Student: The target is a DUF4287 domain-containing protein from the FCB group: MDPLSMEKAMLNNMFEKTGKNIEDWLVLINSCNFFKHGEIVKYLKTKYSLTHGYANLIARKYLANN

The starting antibody Fv, numbered sequentially along each chain, is: VH: QVQLQESGPGLVKPSETLSLTCTVSGGSISSSDDEYGWIRQPPGKGLEWIGSIDDSGTTNYNPSLKSRVTISVDTSKNQFSLKMNSMTAADTAVYYCAREDGELYRYGGYYVEVGFYYWGQGTLVTVSS VL: QSALTQPPSVSGAPGQRVAISCTGSSANIGAFNEVHWYQQLPRTAPKLLIYGNSFRPSGVPDRFSGSQSGTSASLVITGLQPEDEADYFCQSYDDSLDAEVFGTGTKVTVL

Co-folded model of the target and the binder:
């Protein structure tokens, strides 16, 4: 699967796989004042038990918007 | 041209602590979102990730090694370091420092992780009684 | 046992095609964790060859290609050259181990 198709599938499945859609994750992360990719990933994996791929995707989308 | 260079002792006695330093040149640790890692390779064998650190001090460790590993960063010296306690013969390996490029490349309208793009030349650490 | 398994060796004549498999699981490649590939020449550090399943860093020739499907990945070398004789390692994150994992490694021999 090419990476563009992979990202699209993950975004489409995000609510089912993580319990929130991407927009709700971005609002949550914005309230935490993170500015490093690794901080966001570690927080999501530690506090919300997300898998690495989903934590990375959320962190990438947040930092790209900000 | 970013370059990484490992330094430290090549011989460690069993039960003692390994202490290695990686010096970064041609770029600043504090000027990017890069992650800095330690990877080891026993002679003739595969690669094992030990852990990583960013410039803010956020660490991630291989859980199989976490109880005896500490990675730290000194941005004023442009260095990051590995300490590994309780060394045994099984820890004999070439130890690499490496940098994962923190600026994700955008290709086809999305980001991807880059992996370990910069590597030191490696330093052999032998654990011998 | 490694979470990412590769054939111990593959071989081909100059100009031919070789493929290296990286067999993972639902905990790593099958969990949307990207695959990176490294080339390691004798007595040297690994060199990043492919990142993000299929992207080539600047300076890597297009005869190297990567792909991912399901729980597995593949590195293909076309137009095999003598200088391609090296060890090749895949890498992905494993969610069960909570670690970056490297594949078992494949020696490519050019006949």
């Amino acid at each position: 699967m090419d990476p563009l198709s992979m990202e699209k599938a993950m975004l489409n499945n995000m609510f089912e796989k993580t319990g929130k859609n991407i927009e709700d994750w971005l609002v949550l992360i914005n309230s935490c004042n993170f500015f490093k990719h690794g901080e966001i990933v570690k927080y999501l994996k530690t506090k919300y038990s997300l898998t690495h791929g989903y934590a990375n995707l959320i962190a990438r989308k947040y930092l790209a918007n900000n | 041209q970013v370059q990484l260079q490992e330094s430290g002792p090549g011989l460690v006695k069993p039960s003692e602590t390994l202490s290695l330093t990686c010096t970064v040149s041609g770029g600043s640790i504090s000027s990017s979102d890069d992650e800095y890692g330690w990877i080891r390779q026993p002679p003739g064998k595969g690669l094992e990730w030990i852990g990583s650190i960013d410039d803010s001090g956020t660490t991630n460790y291989n859980p199989s090694l976490k109880s005896r590993v500490t990675i730290s960063v000194d941005t004023s010296k442009n260095q990051f370091s590995l300490k590994m306690n309780s060394m045994t013969a099984a820890d004999t390996a070439v130890y690499y420092c490496a940098r994962e490029d923190g600026e994700l490349y955008r290709y086809g309208g999305y980001y991807v992780e880059v992996g370990f793009y910069y590597w030191g030349q490696g330093t052999l650490v032998t654990v011998s009684s | 046992q490694s979470a990412l398994t590769q054939p111990p060796s593959v071989s081909g004549a100059p100009g031919q095609r070789v493929a290296i498999s990286c067999t993972g699981s639902s905990a790593n490649i099958g969990a949307f964790n990207e695959v990176h590939w490294y080339q390691q020449l004798p007595r040297t550090a690994p060199k990043l060859l492919i990142y993000g399943n299929s992207f080539r860093p600047s300076g890597v020739p297009d005869r190297f290609s990567g792909s991912q499907s399901g729980t597995s990945a593949s590195l293909v070398i076309t137009g095999l050259q003598p200088e391609d004789e090296a060890d090749y390692f895949c890498q992905s994150y494993d969610d069960s181990l909570d670690a970056e994992v490297f594949g078992t490694g494949t020696k490519v021999t050019v006949l």

Tutor: Every structure and binding outcome here is a prediction, and nothing has been measured.

Student: What happens with heavy G108D, heavy E113D and light N33L?

Tutor: The variant scores below the starting sequence. In CDR-L1, light L33 still lies against target H52, but leucine cannot make the asparagine's hydrogen bond to the target G53 backbone. In CDR-H3, heavy D113 keeps the hydrogen bond to target N56, while D108 loses the glycine's faint contact with target L4. The missing G53 bond is a plausible cause, though the edits are not separated.

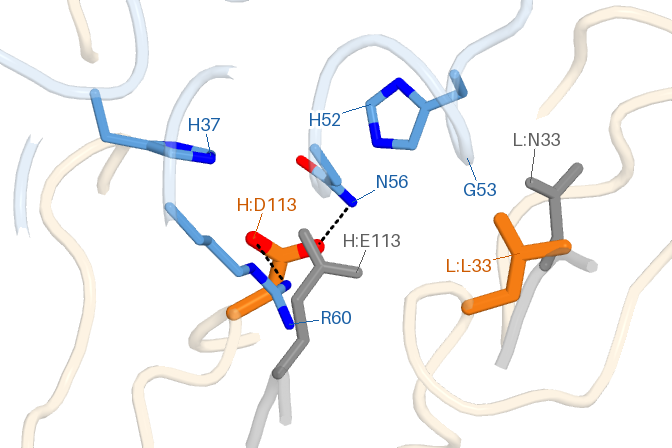
Heavy E113D and light N33L near target H52, G53 and N56, with old side chains gray, new ones orange and target residues blue. The close-ups each come from a single predicted structure, whose polar contacts are dashed; some don't hold up in repeat predictions, and the text doesn't count them.

Student: How about heavy T58S, heavy G102N and light F55L?

Tutor: This one outperforms the start in silico and becomes the parent sequence. In CDR-H2, heavy T58 rests against target K42, whereas the smaller serine hydrogen bonds to it, perhaps because its hydroxyl turns more freely. Heavy N102 in CDR-H3 just reaches target H37, and light L55 in CDR-L2 covers target P3 as phenylalanine does. Any of the three could contribute.

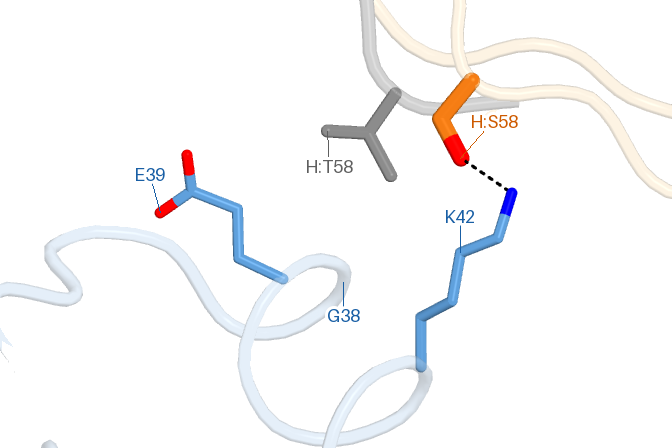
Heavy T58S with target G38, E39 and K42.

Student: And heavy V112K, light F32Y and light D95T?

Tutor: It scores far below the parent sequence, and no reliable binding arrangement emerges. In the parent sequence, heavy V112 touches target P3, and light F32 sits among target M6, A9, M10 and Y54. Light D95, in CDR-L3, meets target T51 and hydrogen bonds to the target H52 backbone. Adding a charge and a hydroxyl at nonpolar contacts may be costly, as may losing the aspartate.

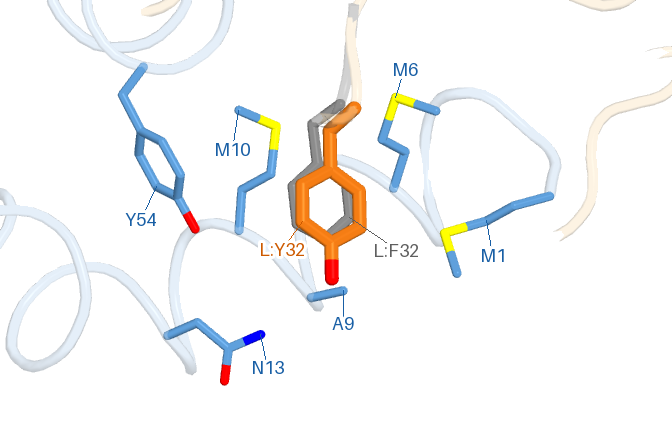
Light F32Y, laid onto the parent sequence's pose, with target M6, A9, M10 and Y54.

Student: What do heavy D33E and light F32T do?

Tutor: They are predicted to destabilize the complex. Light T32 reaches only target M10, suggesting that threonine is too small for the patch the ring covers. In CDR-H1, heavy E33 stays against target H37 but loses the aspartate's bond to that residue's backbone and its contact with target K36.

Elsewhere, heavy D55 trades its salt bridge with target K36 for backbone hydrogen bonds at K36 and G38. The bonds from heavy S58 to target K42 and heavy E113 to target N56 disappear.

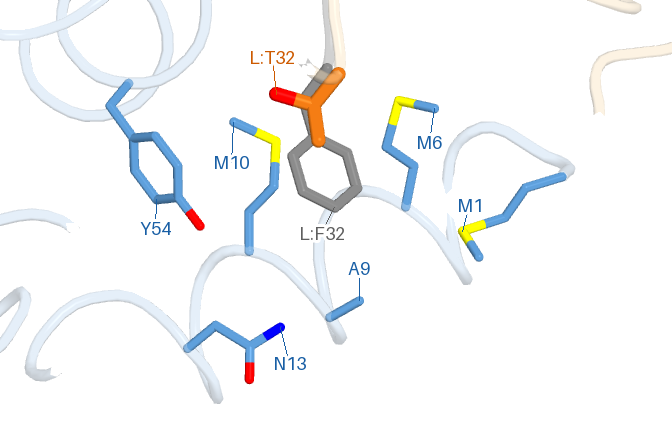
Light F32T with target M6, A9, M10 and Y54.

Student: What about heavy S32A alone?

Tutor: It scores level with the parent sequence and is not kept. This CDR-H1 serine only grazes target K36, and alanine makes no consistent contact, so the hydroxyl seems to matter little.

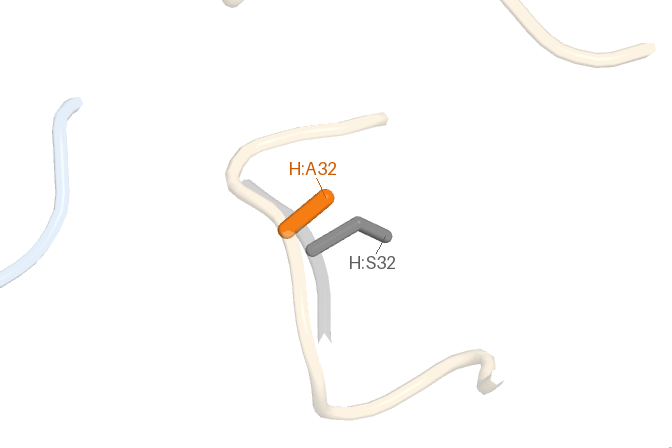
Heavy S32A, with no target residue close enough to be drawn.

Student: Suppose the edits are heavy S30D, light L55F and light Y93L.

Tutor: The modelled interface deteriorates sharply. In CDR-L3, light Y93 both rests on target H52 and hydrogen bonds to target K45. Leucine keeps the H52 contact but has no hydroxyl for the lysine, which may explain part of the drop. Light F55 still meets target P3, and heavy D30, like the serine, only brushes target K36.

Heavy E35 and D54 gain salt bridges to target K42, while heavy S58, V112 and E113 lose their contacts with target K42, P3 and N56, respectively. New salt bridges do not guarantee a better prediction.

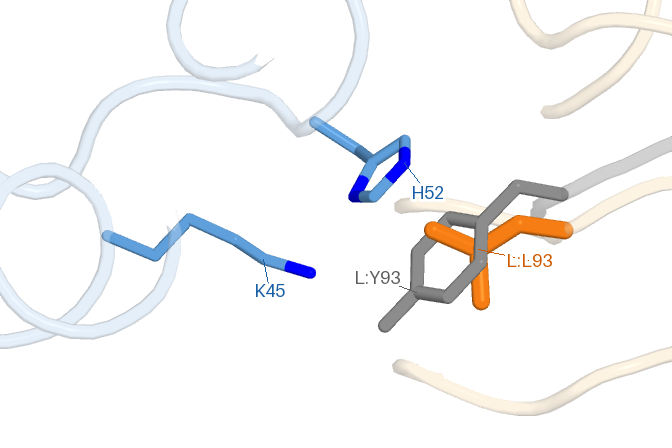
Light Y93L with target K45 and H52.

Student: How does light N53M fare?

Tutor: Predicted stability is essentially unchanged, and the parent sequence stays. This CDR-L2 asparagine hydrogen bonds to the target M1 backbone. Methionine instead lies along target D2, P3 and M6, and light Q68 in the framework loses a bond to M1 too. The added packing apparently offsets the lost polar contacts.

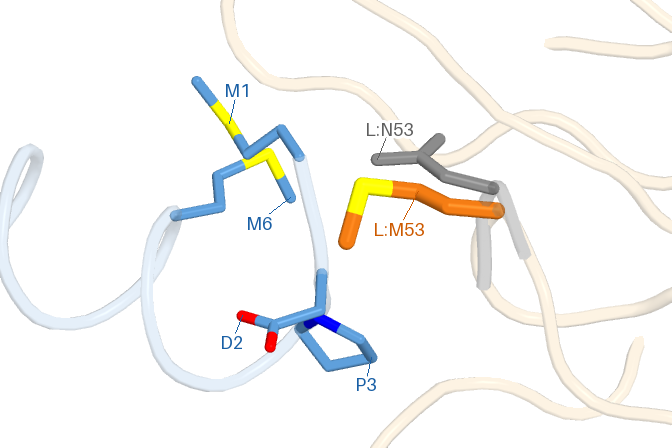
Light N53M with target M1, D2, P3 and M6.

Student: And heavy D55N, L104G and Y107M?

Tutor: That combination underperforms in silico. Heavy N55 can hydrogen bond to target K36 but lacks the charge for the aspartate's salt bridge. In CDR-H3, glycine removes the heavy L104 side chain that leans on target R60. Heavy position 107 has no lasting contact either way. Either loss could matter, as could a more flexible loop.

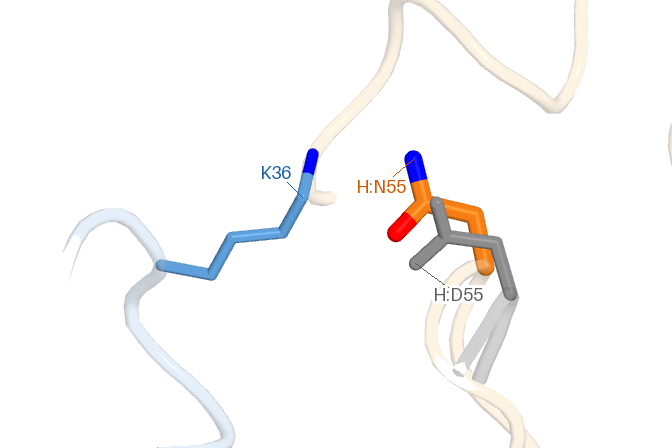
Heavy D55N with target K36.

Student: What follows from heavy L104Y, heavy Y111L and light Y93R?

Tutor: The complex is predicted to be strongly destabilized. Light R93 still touches target H52, but brings a positive charge close to target K45, where tyrosine offers a hydrogen bond. Repulsion is a likely contributor. Heavy L111 keeps the packing and backbone bond at target R60 but no longer reaches target A64. Heavy Y104 only skims target R60 and L63, and light N33 loses contact with target H52.

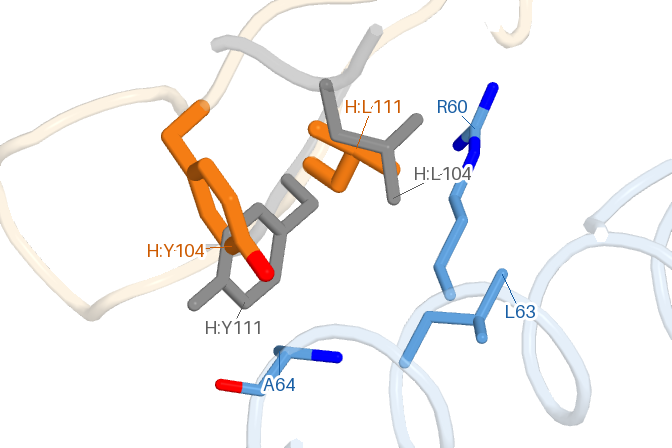
Heavy Y111L and L104Y with target R60, L63 and A64.

Student: What about heavy Y110F, heavy E113H and light E34W?

Tutor: The variant scores far below the parent sequence, and the binder shifts on the target. Heavy F110 touches target L4 and E7, where tyrosine covers P3 and L4. Heavy H113 loses the glutamate's bond to target N56. Light E34, only loosely near target M6 and R60, becomes a tryptophan pressed against M6.

Heavy Y111, light F32 and light N33 also shed contacts. The bulky tryptophan may displace the binder, though the other edits could too.

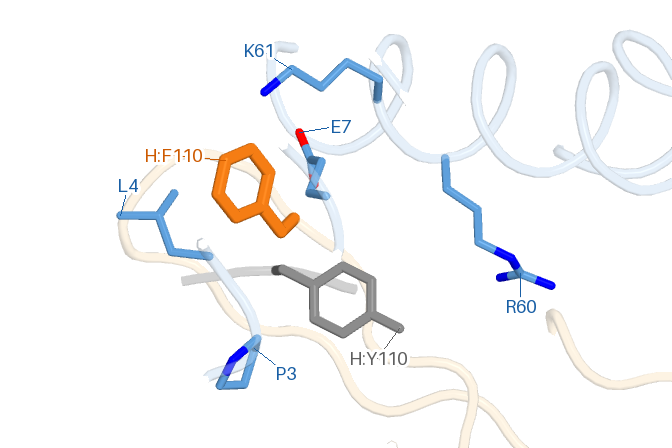
Heavy Y110F with target P3, L4 and E7.

Student: And heavy E35K with heavy E103D?

Tutor: The modelled interface improves, making this the parent sequence. Neither glutamate has a consistent target contact, nor does heavy D103, and heavy K35 in CDR-H1 only grazes target H52. Heavy E113 moves from target N56 to rest against R60, and heavy S58 loses its bond to target K42. Heavy D55 again swaps its salt bridge for backbone bonds at target K36 and G38.

Much of that rearrangement also appears in the variant with heavy D33E and light F32T, which scores lower, so the contacts do not explain the gain.

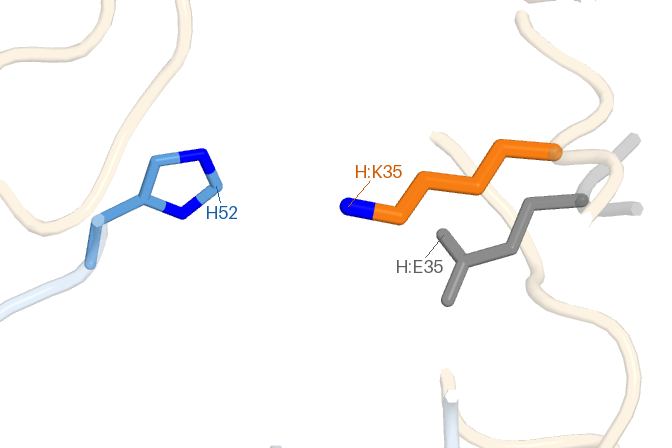
Heavy E35K with target H52.

Student: What does heavy E100S do?

Tutor: It performs on a par with the parent sequence in silico and is not carried forward. Neither side chain at this CDR-H3 position engages the target. Heavy D55, L104 and Y111 lose packing with target K36, R60 and A64, respectively, at no evident cost.

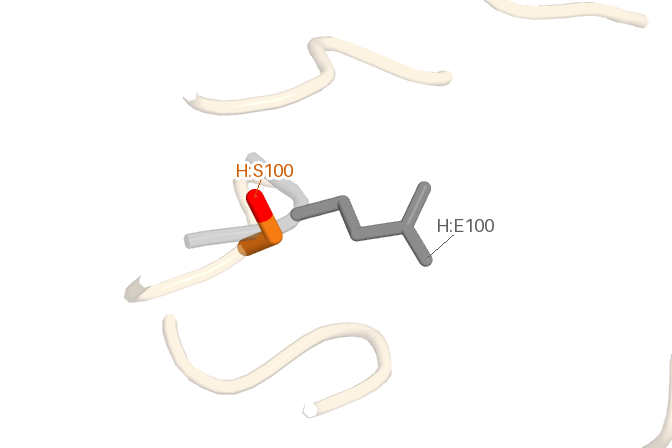
Heavy E100S, with no target residue close enough to be drawn.

Student: And heavy G108L?

Tutor: It is predicted to stabilize the complex, and the variant becomes the parent sequence. Neither glycine nor leucine keeps a contact with the target here. The same packing is lost as with heavy E100S, but now heavy Y111 settles against target N56 and L57. Leucine allows fewer backbone shapes than glycine, so it may steer CDR-H3 toward that fit. The earlier heavy G108D came with other edits, so it cannot tell us whether any side chain would serve.

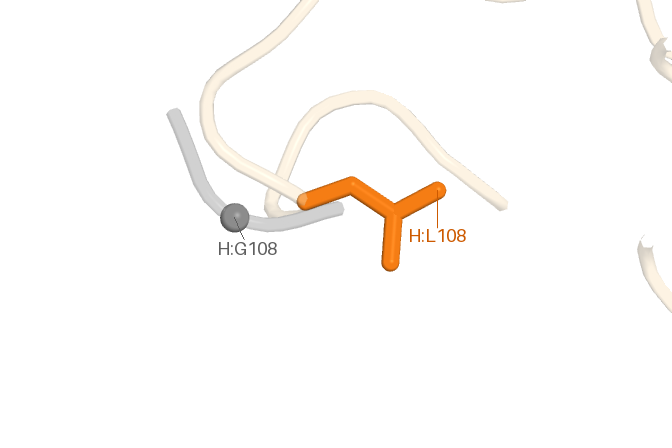
Heavy G108L, with the old binder laid onto the new pose and no target residue close enough to be drawn.

Student: How about heavy D55Y, light L55N and light D95L?

Tutor: This variant underperforms badly in silico, with no dependable placement on the target. In the parent sequence, heavy D55 bonds to the target backbone at K36 and G38, where a large ring may not fit. Light N55 puts a polar group in place of the leucine on target P3, and light L95 lacks the carboxylate for the target H52 backbone. Both variants that replace light D95 lose a reliable pose, which is suggestive, although each has other edits.

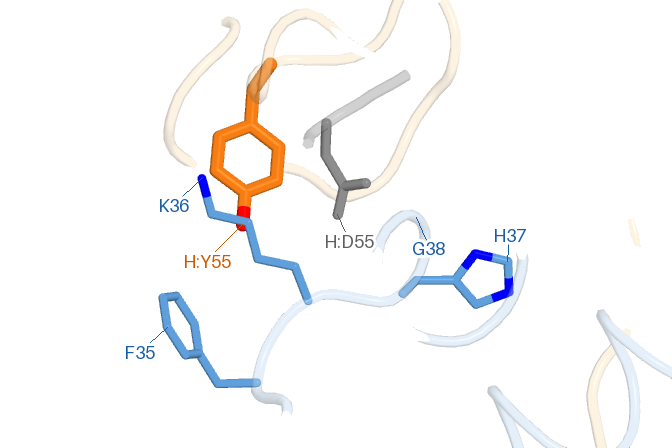
Heavy D55Y, laid onto the parent sequence's pose, with target K36, H37 and G38.

Student: And heavy Y110H with light L55F?

Tutor: The modelled interface deteriorates markedly. Heavy H110, smaller and more polar than tyrosine, keeps target L4 but loses P3. Light F55 still touches target P3. Heavy Y111 loses target L57, heavy V112 its backbone bond to target R60, and light F32 its contact with target Y54. Both replacements of heavy Y110 give up P3, but both variants restoring light F55 also score far lower, so the cause remains open.

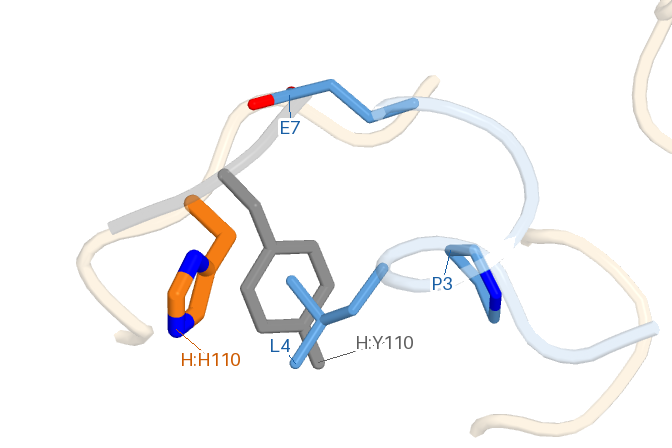
Heavy Y110H with target P3, L4 and E7.

Student: Which design comes out best?

Tutor: The one carrying heavy E35K, T58S, G102N, E103D and G108L, plus light F55L. It scores far above the start, with a confidently predicted interface.

Its sequence is: VH: QVQLQESGPGLVKPSETLSLTCTVSGGSISSSDDKYGWIRQPPGKGLEWIGSIDDSGSTNYNPSLKSRVTISVDTSKNQFSLKMNSMTAADTAVYYCAREDNDLYRYLGYYVEVGFYYWGQGTLVTVSS VL: QSALTQPPSVSGAPGQRVAISCTGSSANIGAFNEVHWYQQLPRTAPKLLIYGNSLRPSGVPDRFSGSQSGTSASLVITGLQPEDEADYFCQSYDDSLDAEVFGTGTKVTVL

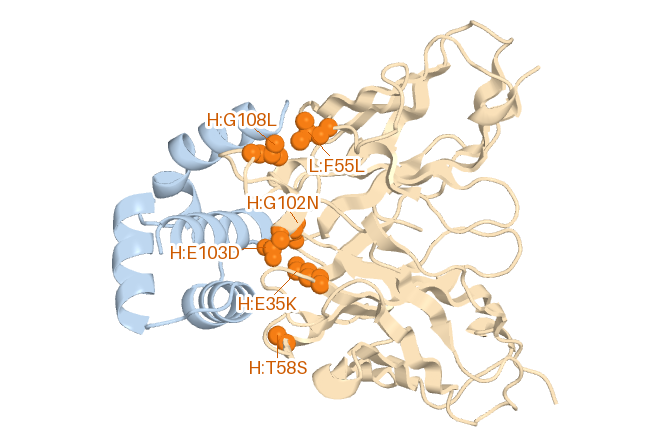
The whole final complex, with the target pale blue, the binder pale orange and side chains that differ from the start as orange spheres.

Student: So what does this target want from a binder?

Tutor: The predictions favor nonpolar cover for its N-terminal helix: light F32 over target M6, A9, M10 and nearby Y54, heavy Y110 over target P3 and L4, and heavy V112 and light L55 at P3. Heavy Y111 lies along target N56, L57 and R60, apparently helped by leucine at heavy 108.

They also favor well-placed polar partners. Short side chains at heavy D55, light N33 and light D95 bond to the target backbone at G38, G53 and H52, respectively. Heavy E113 ends up hydrogen bonded to target H52, while light Y93 and D98 meet target K45 through a hydrogen bond and a salt bridge.

They disfavor positive charge beside target K45, smaller or more polar residues on the nonpolar patches, and hydrophobic replacements for those short polar side chains. Most of these warnings come from combined edits, so each is an inference about its position.